Target, a DNA-binding CsgD family transcriptional regulator from Pseudonocardiaceae (possibly a single domain): MTDTYVVLAKRWKRGWELHVEGVGVTQANTLSKAEAVAREYIAFALDLEDENSFEVDVVPQLDAKLAEQVRSARADVRDAERRQREAAAKQREVAKKLGTSGLSGREIAAVLGLTPQRVSQLIGGSARK

Starting design, a 63-residue minibinder: SLSFEELKKIAKEVYRELVQSGKLPFSDLLKHMKELGKASPMMREVAREVYAELIKEAMGIFQ

Predicted structure:
């Protein structure tokens, strides 16, 4: 069983306070170095010989306004990905319908604004005949 | 024959002054505490307590 240490990274004047749950507090100059510093500190504080015998989970603490902006941006990305999947499904369905109506792959590509290769990928995965 | 508490007090005062004067970058404190702790098991505990106290003082954190 591998222990996991949760590290709350709190911004302060000298970079990041690293509050290691159940262990103590250390500091890193940049957030990108936080995991490595926390791993070094945990091994030091707990007298562990192998710094790789445990997992470190760094969780940045952001002010409320910035945290909401991050959550909103993540939600927007998820929504965009969903919309892309829906559009791709519509495109596939229309390409298949055009194919069964007798259009060639090149004609389908021209109608949908796609490459012939892309059209082949879209309709080549469906039943033919 | 210095006691644990005497060693801790001495080390803490020395390293506090080095950090406050700028002679030791605060980001290097962990490395120096690790080096200090290599001397003996007792010095390892001294180094851990000194590090914890100096970090809390610098950050204004109370236990």
């Amino acid at each position: 069983m591998t222990d996991t240490y949760v590290v709350l990274a709190k911004r302060w004047k000298r970079g990041w306070e690293l509050h290691v749950e159940g262990v103590g507090v250390t500091q890193a100059n940049t957030l990108s170095k936080a995991e490595a510093v926390a791993r070094e500190y945990i091994a030091f504080a707990l007298d562990l010989e192998d710094e790789n015998s445990f997992e470190v989970d760094v969780v940045p603490q952001l002010d409320a306004k910035l945290a909401e902006q991050v959550r909103s941006a993540r939600a927007d990305v998820r929504d965009a990905e969903r919309r892309q999947r829906e559009a791709a499904a519509k495109q596939r369905e229309v390409a298949k319908k055009l194919g069964t109506s007798g259009l060639s792959g090149r004609e389908i590509a021209a109608v949908l604004g796609l490459t012939p290769q892309r059209v082949s990928q879209l309709i080549g995965g469906s039943a033919r005949k | 024959s210095l006691s644990f508490e005497e060693l801790k007090k001495i080390a803490k005062e020395v390293y506090r002054e080095l950090v406050q004067s700028g002679k030791l970058p605060f980001s290097d404190l962990l490395k120096h505490m690790k080096e200090l702790g290599k001397a003996s098991p007792m010095m390892r505990e001294v180094a851990r307590e000194v590090y914890a106290e100096l970090i809390k003082e610098a950050m204004g954190i109370f236990q």

The site on the target combines strand residues E17, H19, V25, T26 and Q27, helical residues E40, Y41, F44 and A45, and loop residues W12, N29 and D47. The binder meets it with helices 2 and 3. All structures and binding effects described here are predicted by computation, not measured. Mutations always refer to the binder, and each candidate is compared with the best design so far, called the parent.

## Candidate 1: F26Y

F26, in binder helix 2, rests against target W12, R14 and Q27. With tyrosine there, predicted affinity is essentially unchanged. Y26 loses W12 but gains a backbone hydrogen bond with target Q27, and the two effects may cancel. The starting design remains the parent.

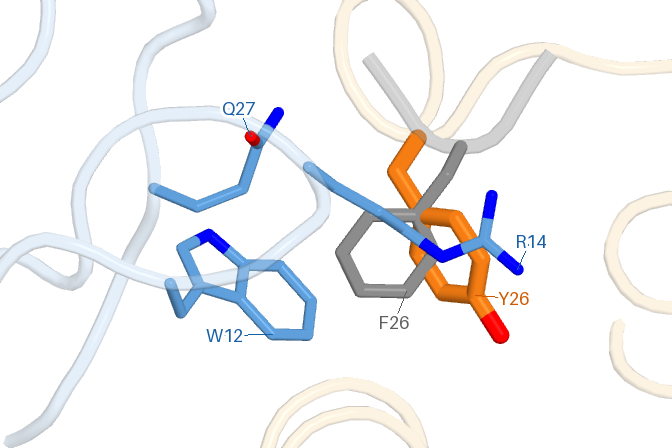
F26Y beside target W12, R14 and Q27, with the old side chain gray, the new one orange and target residues blue. These views use one predicted model apiece and draw its polar contacts as dashes; the description keeps to bonds found in a majority of the models.

## Candidate 2: L30V and R44F

Binder L30, in helix 2, contacts target E40, Y41 and F44, while R44, in helix 3, forms a salt bridge with target D47. The pair scores below the parent and is dropped. Valine no longer reaches Y41, phenylalanine cannot pair with D47's charge, and binder K34 loses its bridge to E40. Any of these losses could contribute.

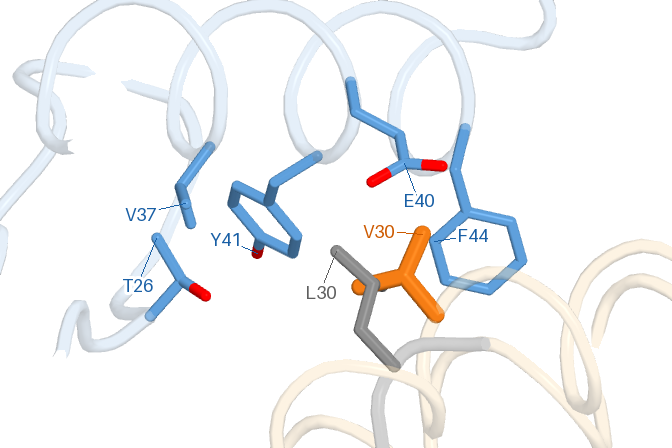
L30V with target E40, Y41 and F44.

## Candidate 3: F26I and A47K

Binder F26 touches target W12, R14 and Q27, and A47, in helix 3, lies against target F44. Predicted affinity falls steeply, and the candidate is discarded. No reliable bound structure emerges, so its contacts are unknown. Lysine may be too large for the alanine's space, but isoleucine could share the blame.

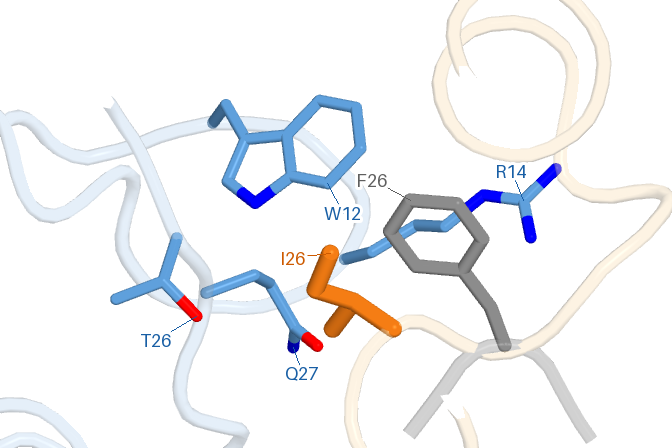
F26I near target W12, R14 and Q27, with the variant laid onto the parent's pose.

## Candidate 4: S27Y

S27, in binder helix 2, only grazes target Q27 and N29. The tyrosine variant scores level with the parent, which is retained. The ring settles against N29, but this added contact apparently contributes little.

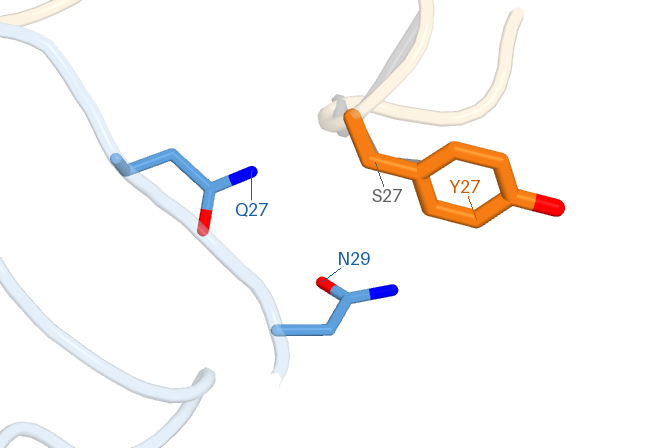
S27Y with target Q27 and N29.

## Candidate 5: R48H and I55M

Both positions lie in binder helix 3. R48 lies against target F44 and A45, hydrogen-bonds to their backbone and forms a salt bridge with D47; I55 touches target V25. This candidate is superior by the score and becomes the parent.

H48 keeps the packing and the bond to F44's backbone, and now hydrogen-bonds to D47. M55 reaches T26 as well as V25, and binder Y51 gains target F44, although binder E45 now sits near the like-charged D47. A closer fit along the helix may explain the gain, which cannot be assigned to either mutation alone.

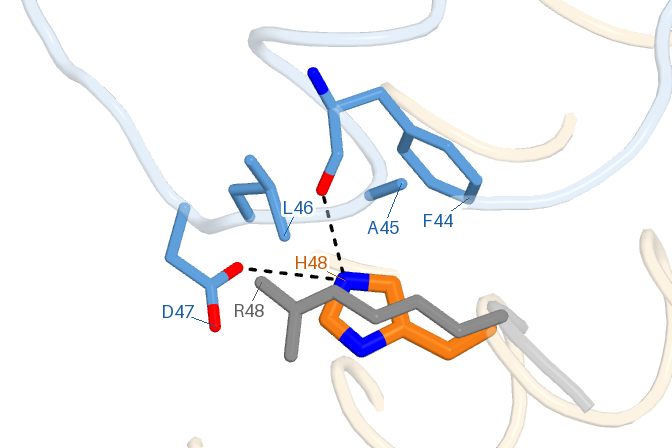
R48H with target F44, A45 and D47.

## Candidate 6: M59L

M59, late in binder helix 3, contacts target W12, E17 and V25. Leucine makes no appreciable difference to the score and is not adopted. It loses V25 but keeps W12 and E17, suggesting that another sizeable hydrophobic residue can do much the same job.

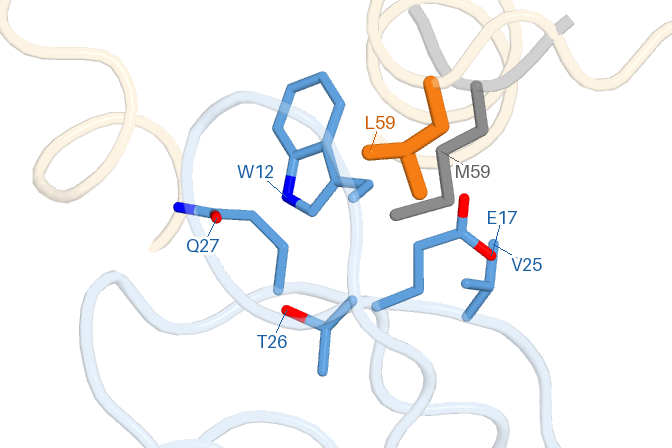
M59L with target W12, E17 and V25.

## Candidate 7: A58N

Binder A58, also in helix 3, sits against target W12. Asparagine is expected to hurt binding, so alanine stays. N58 makes only marginal contact with the tryptophan. A polar amide probably suits that ring less than a methyl group does, and asparagine is also a poorer helix former.

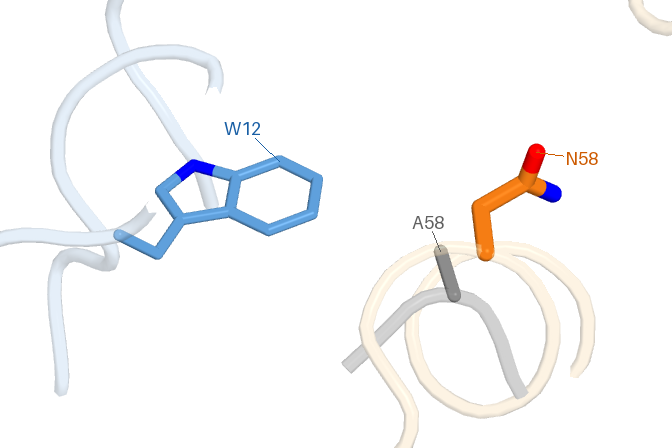
A58N beside target W12.

## Candidate 8: R44E

Binder R44 lies against target D47 and forms a salt bridge with it. The glutamate variant scores far below the parent and is rejected. E44 places a negative charge beside the aspartate, so the likely cause is an attraction turned into a repulsion.

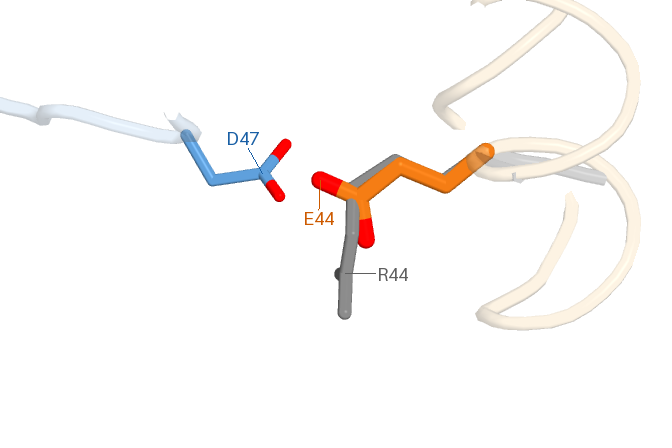
R44E beside target D47.

## Candidate 9: M33Q

M33, in binder helix 2, presses on target F44. With glutamine, predicted affinity drops sharply, and methionine is kept. Q33 still touches F44, so the contacts alone do not explain the loss. Plausibly, burying an amide against the ring costs hydrogen bonds to water that nothing replaces.

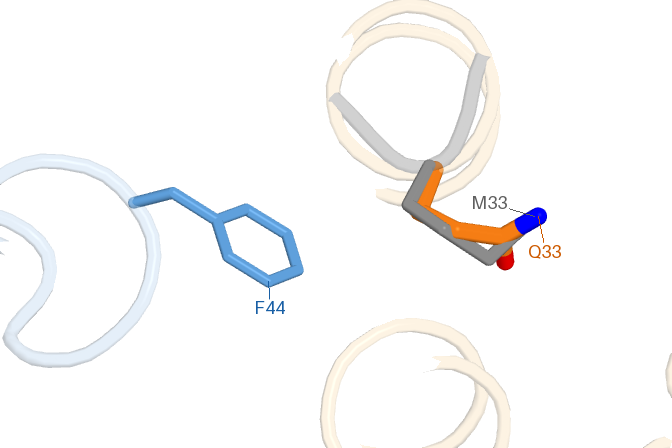
M33Q beside target F44.

## Candidate 10: L30F and H48R

Binder L30 contacts target E40, Y41 and F44, while H48 hydrogen-bonds to F44's backbone and to D47. The candidate is inferior by the score and is set aside. F30 keeps leucine's partners, and R48 restores its salt bridge with D47, but binder M33 loses target F44. The larger ring may crowd its neighbor, though the return to arginine could also matter.

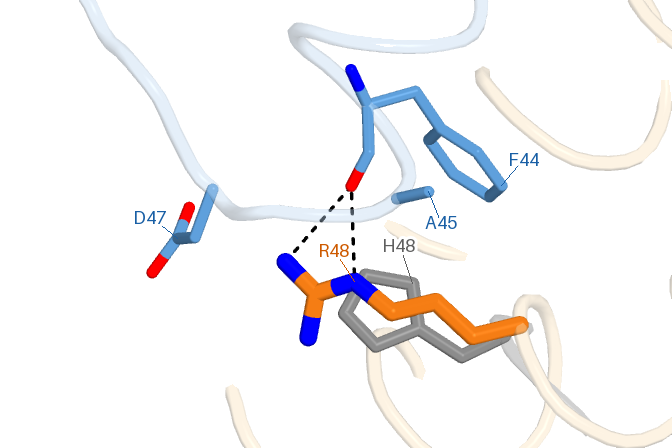
H48R with target F44, A45 and D47.

## Candidate 11: Y51N

Y51, in binder helix 3, hydrogen-bonds to target T26 and packs against T26, Y41 and F44. Asparagine is expected to weaken binding greatly and is not kept. Only the F44 contact survives at this position. The short side chain apparently cannot span the target's strand and helix as tyrosine does.

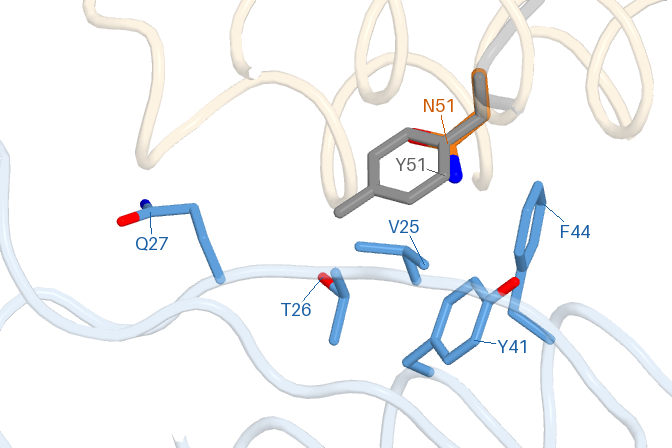
Y51N with target T26, Y41 and F44.

## Candidate 12: F26L

Binder F26 still touches target W12, R14 and Q27. Leucine raises predicted affinity, and this candidate becomes the parent. L26 keeps W12 and Q27 while giving up R14, and binder M55 gains Q27. The smaller side chain may fit this surface more comfortably than an aromatic ring.

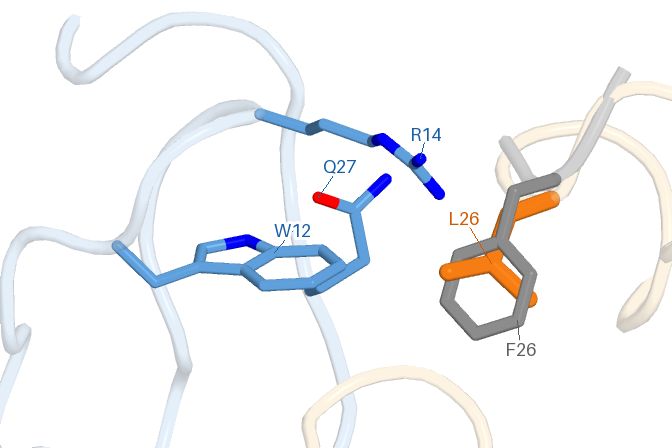
F26L with target W12, R14 and Q27.

## Candidate 13: H48Y and M59T

Binder H48 bonds to target D47 and the F44 backbone, while M59 covers target W12, E17, V25 and Q27. The score is much lower, and the parent stands. Y48 trades both hydrogen bonds for one to the backbone of target V23, and T59 loses V25 and Q27. Weakening two parts of the interface together may explain the size of the fall.

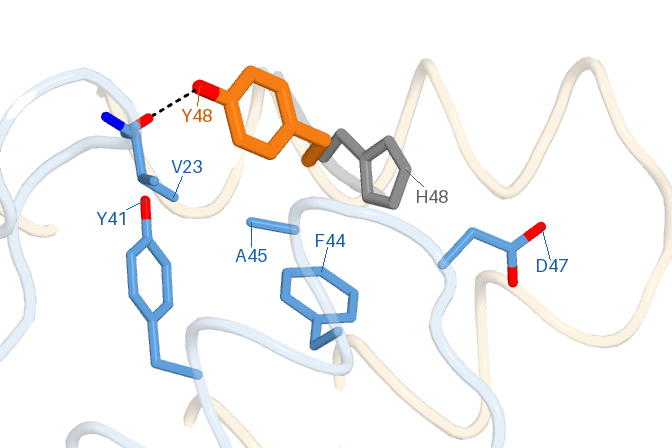
H48Y with target V23, F44, A45 and D47.

## Candidate 14: K34V and I61R

K34, in binder helix 2, forms a salt bridge with target E40 and touches F44; I61, in the binder's terminal loop, contacts target E17. Predicted affinity falls, so neither mutation is kept. V34 retains only F44, although binder K31 takes over the bridge to E40. R61 finds no lasting partner, even with its charge opposite to E17's. Either lost contact may be responsible.

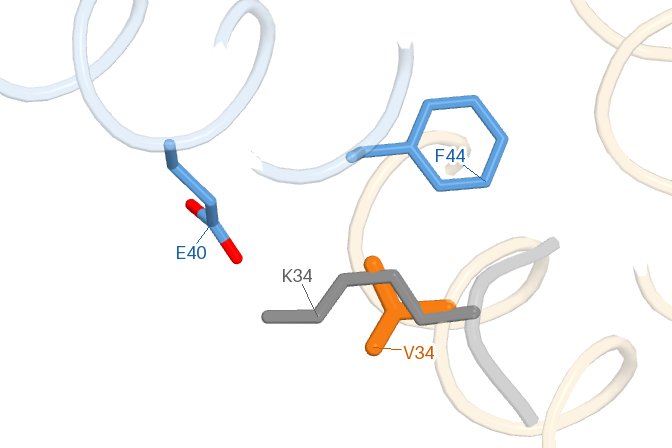
K34V with target E40 and F44.

## Candidate 15: E45Y and I61E

E45, in binder helix 3, sits near the like-charged target D47, and binder I61 touches target E17. This pair is far inferior by the score and is dropped. Neither new residue holds a target contact, and binder H48 loses target A45. Any benefit from removing the repulsion seems outweighed, perhaps because an acid at 61 is a poor neighbor for E17.

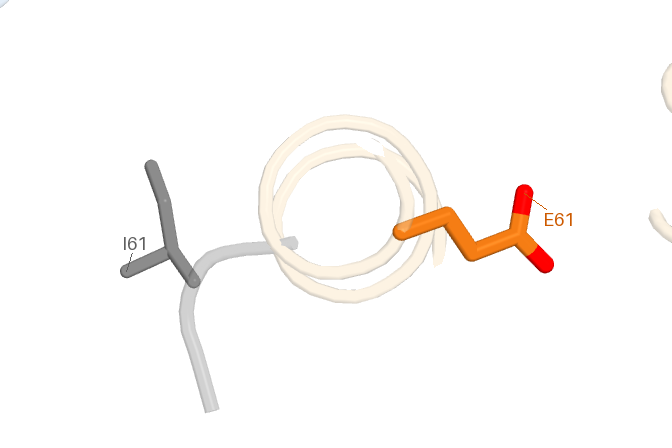
I61E, with the old binder laid onto the new pose and no target residue close enough to draw.

## Candidate 16: L30F and I61Y

Binder L30 meets target E40, Y41 and F44, and I61 meets E17. The candidate scores well below the parent, a large loss, and is discarded. Y61 gains hydrogen bonds to target K10 and E17 and touches H19, but binder M33 and Y51 both lose target F44. Since M33 loses this contact in both L30F candidates, crowding by phenylalanine is a reasonable, though unisolated, explanation.

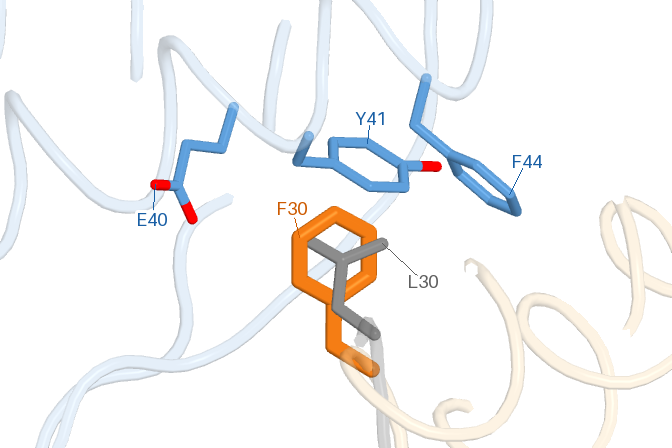
L30F with target E40, Y41 and F44.

## Candidate 17: L26I and R44K

Binder L26 rests on target W12 and Q27, and R44 pairs with target D47. Together the mutations are expected to hurt, and the parent is unchanged. K44 preserves the salt bridge, whereas I26 loses W12. Isoleucine's branching near the backbone may fit poorly, but lysine may also be an imperfect substitute for arginine.

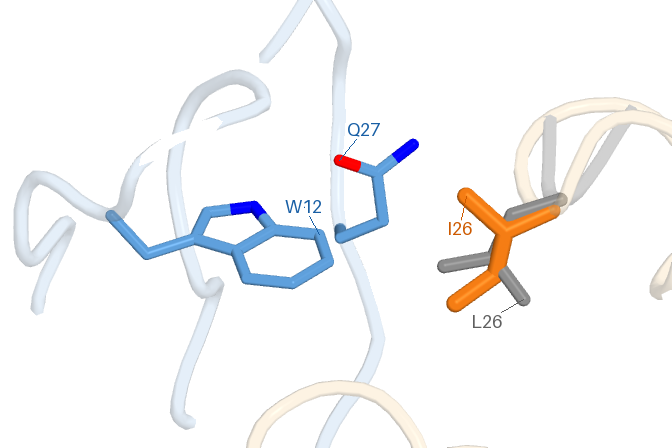
L26I with target W12 and Q27.

## Candidate 18: L26F and M59K

Binder L26 and M59 both contact target W12 and Q27, and M59 also reaches E17 and V25. Predicted affinity falls a long way, and both mutations are rejected. K59 gains a salt bridge with E17 but loses its other partners, and F26 no longer touches W12. Reverting 26 undoes an earlier gain, and the new charge pair seems unable to replace the lost packing.

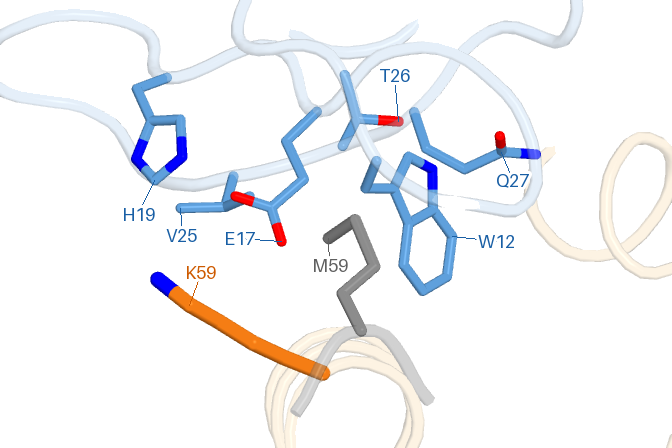
M59K with target W12, E17, V25 and Q27.

## Candidate 19: Y15F and F62P

Neither Y15, in binder helix 1, nor F62, in its terminal loop, has a persistent target contact. The candidate scores above the parent and replaces it. The new residues also stay clear of the target, so contacts do not explain the gain. An effect on the binder's own packing or on the flexibility of its tail is possible.

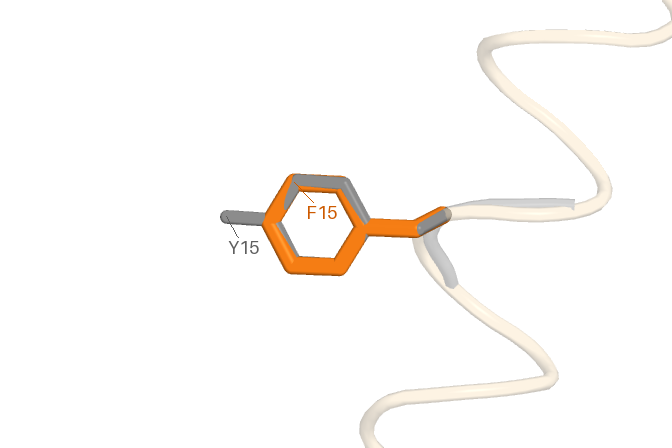
Y15F, with no target residue close enough to draw.

## The final design

Candidate 19 is the best design, carrying Y15F, F26L, R48H, I55M and F62P. It scores far above the starting design, and its interface is predicted with confidence.

Final sequence: SLSFEELKKIAKEVFRELVQSGKLPLSDLLKHMKELGKASPMMREVAHEVYAELMKEAMGIPQ

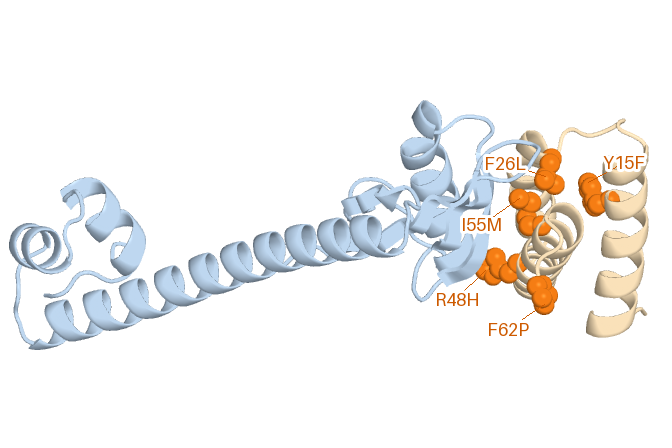
The final complex, with the target pale blue, the binder pale orange and side chains that differ from the start as orange spheres.

## What the target wants

The predictions favor a largely hydrophobic cover for target F44, supplied by binder L30, M33, A47 and Y51. Position 33 does better with methionine than with a polar amide, and 51 needs tyrosine's reach, including its hydrogen bond to target T26. Leucine at 30 and alanine at 47 are the safer choices, although their replacements appear only in double mutants.

Around target W12 and the neighboring strands, the predictions favor leucine at binder position 26, alanine at 58, and methionine or leucine at 59. Binder M55 and I61 extend this packing to target T26, Q27 and E17.

The target's acidic residues call for complementary partners: arginine at binder position 44 and a hydrogen-bonding histidine at 48 for D47, and lysine at 34 for E40. The evidence is firmest at 44, where an acid is strongly disfavored. Also best avoided are polar substitutions in the hydrophobic contacts, extra bulk at 30, and new hydrogen bonds or salt bridges that come at the expense of packing on target F44 or W12.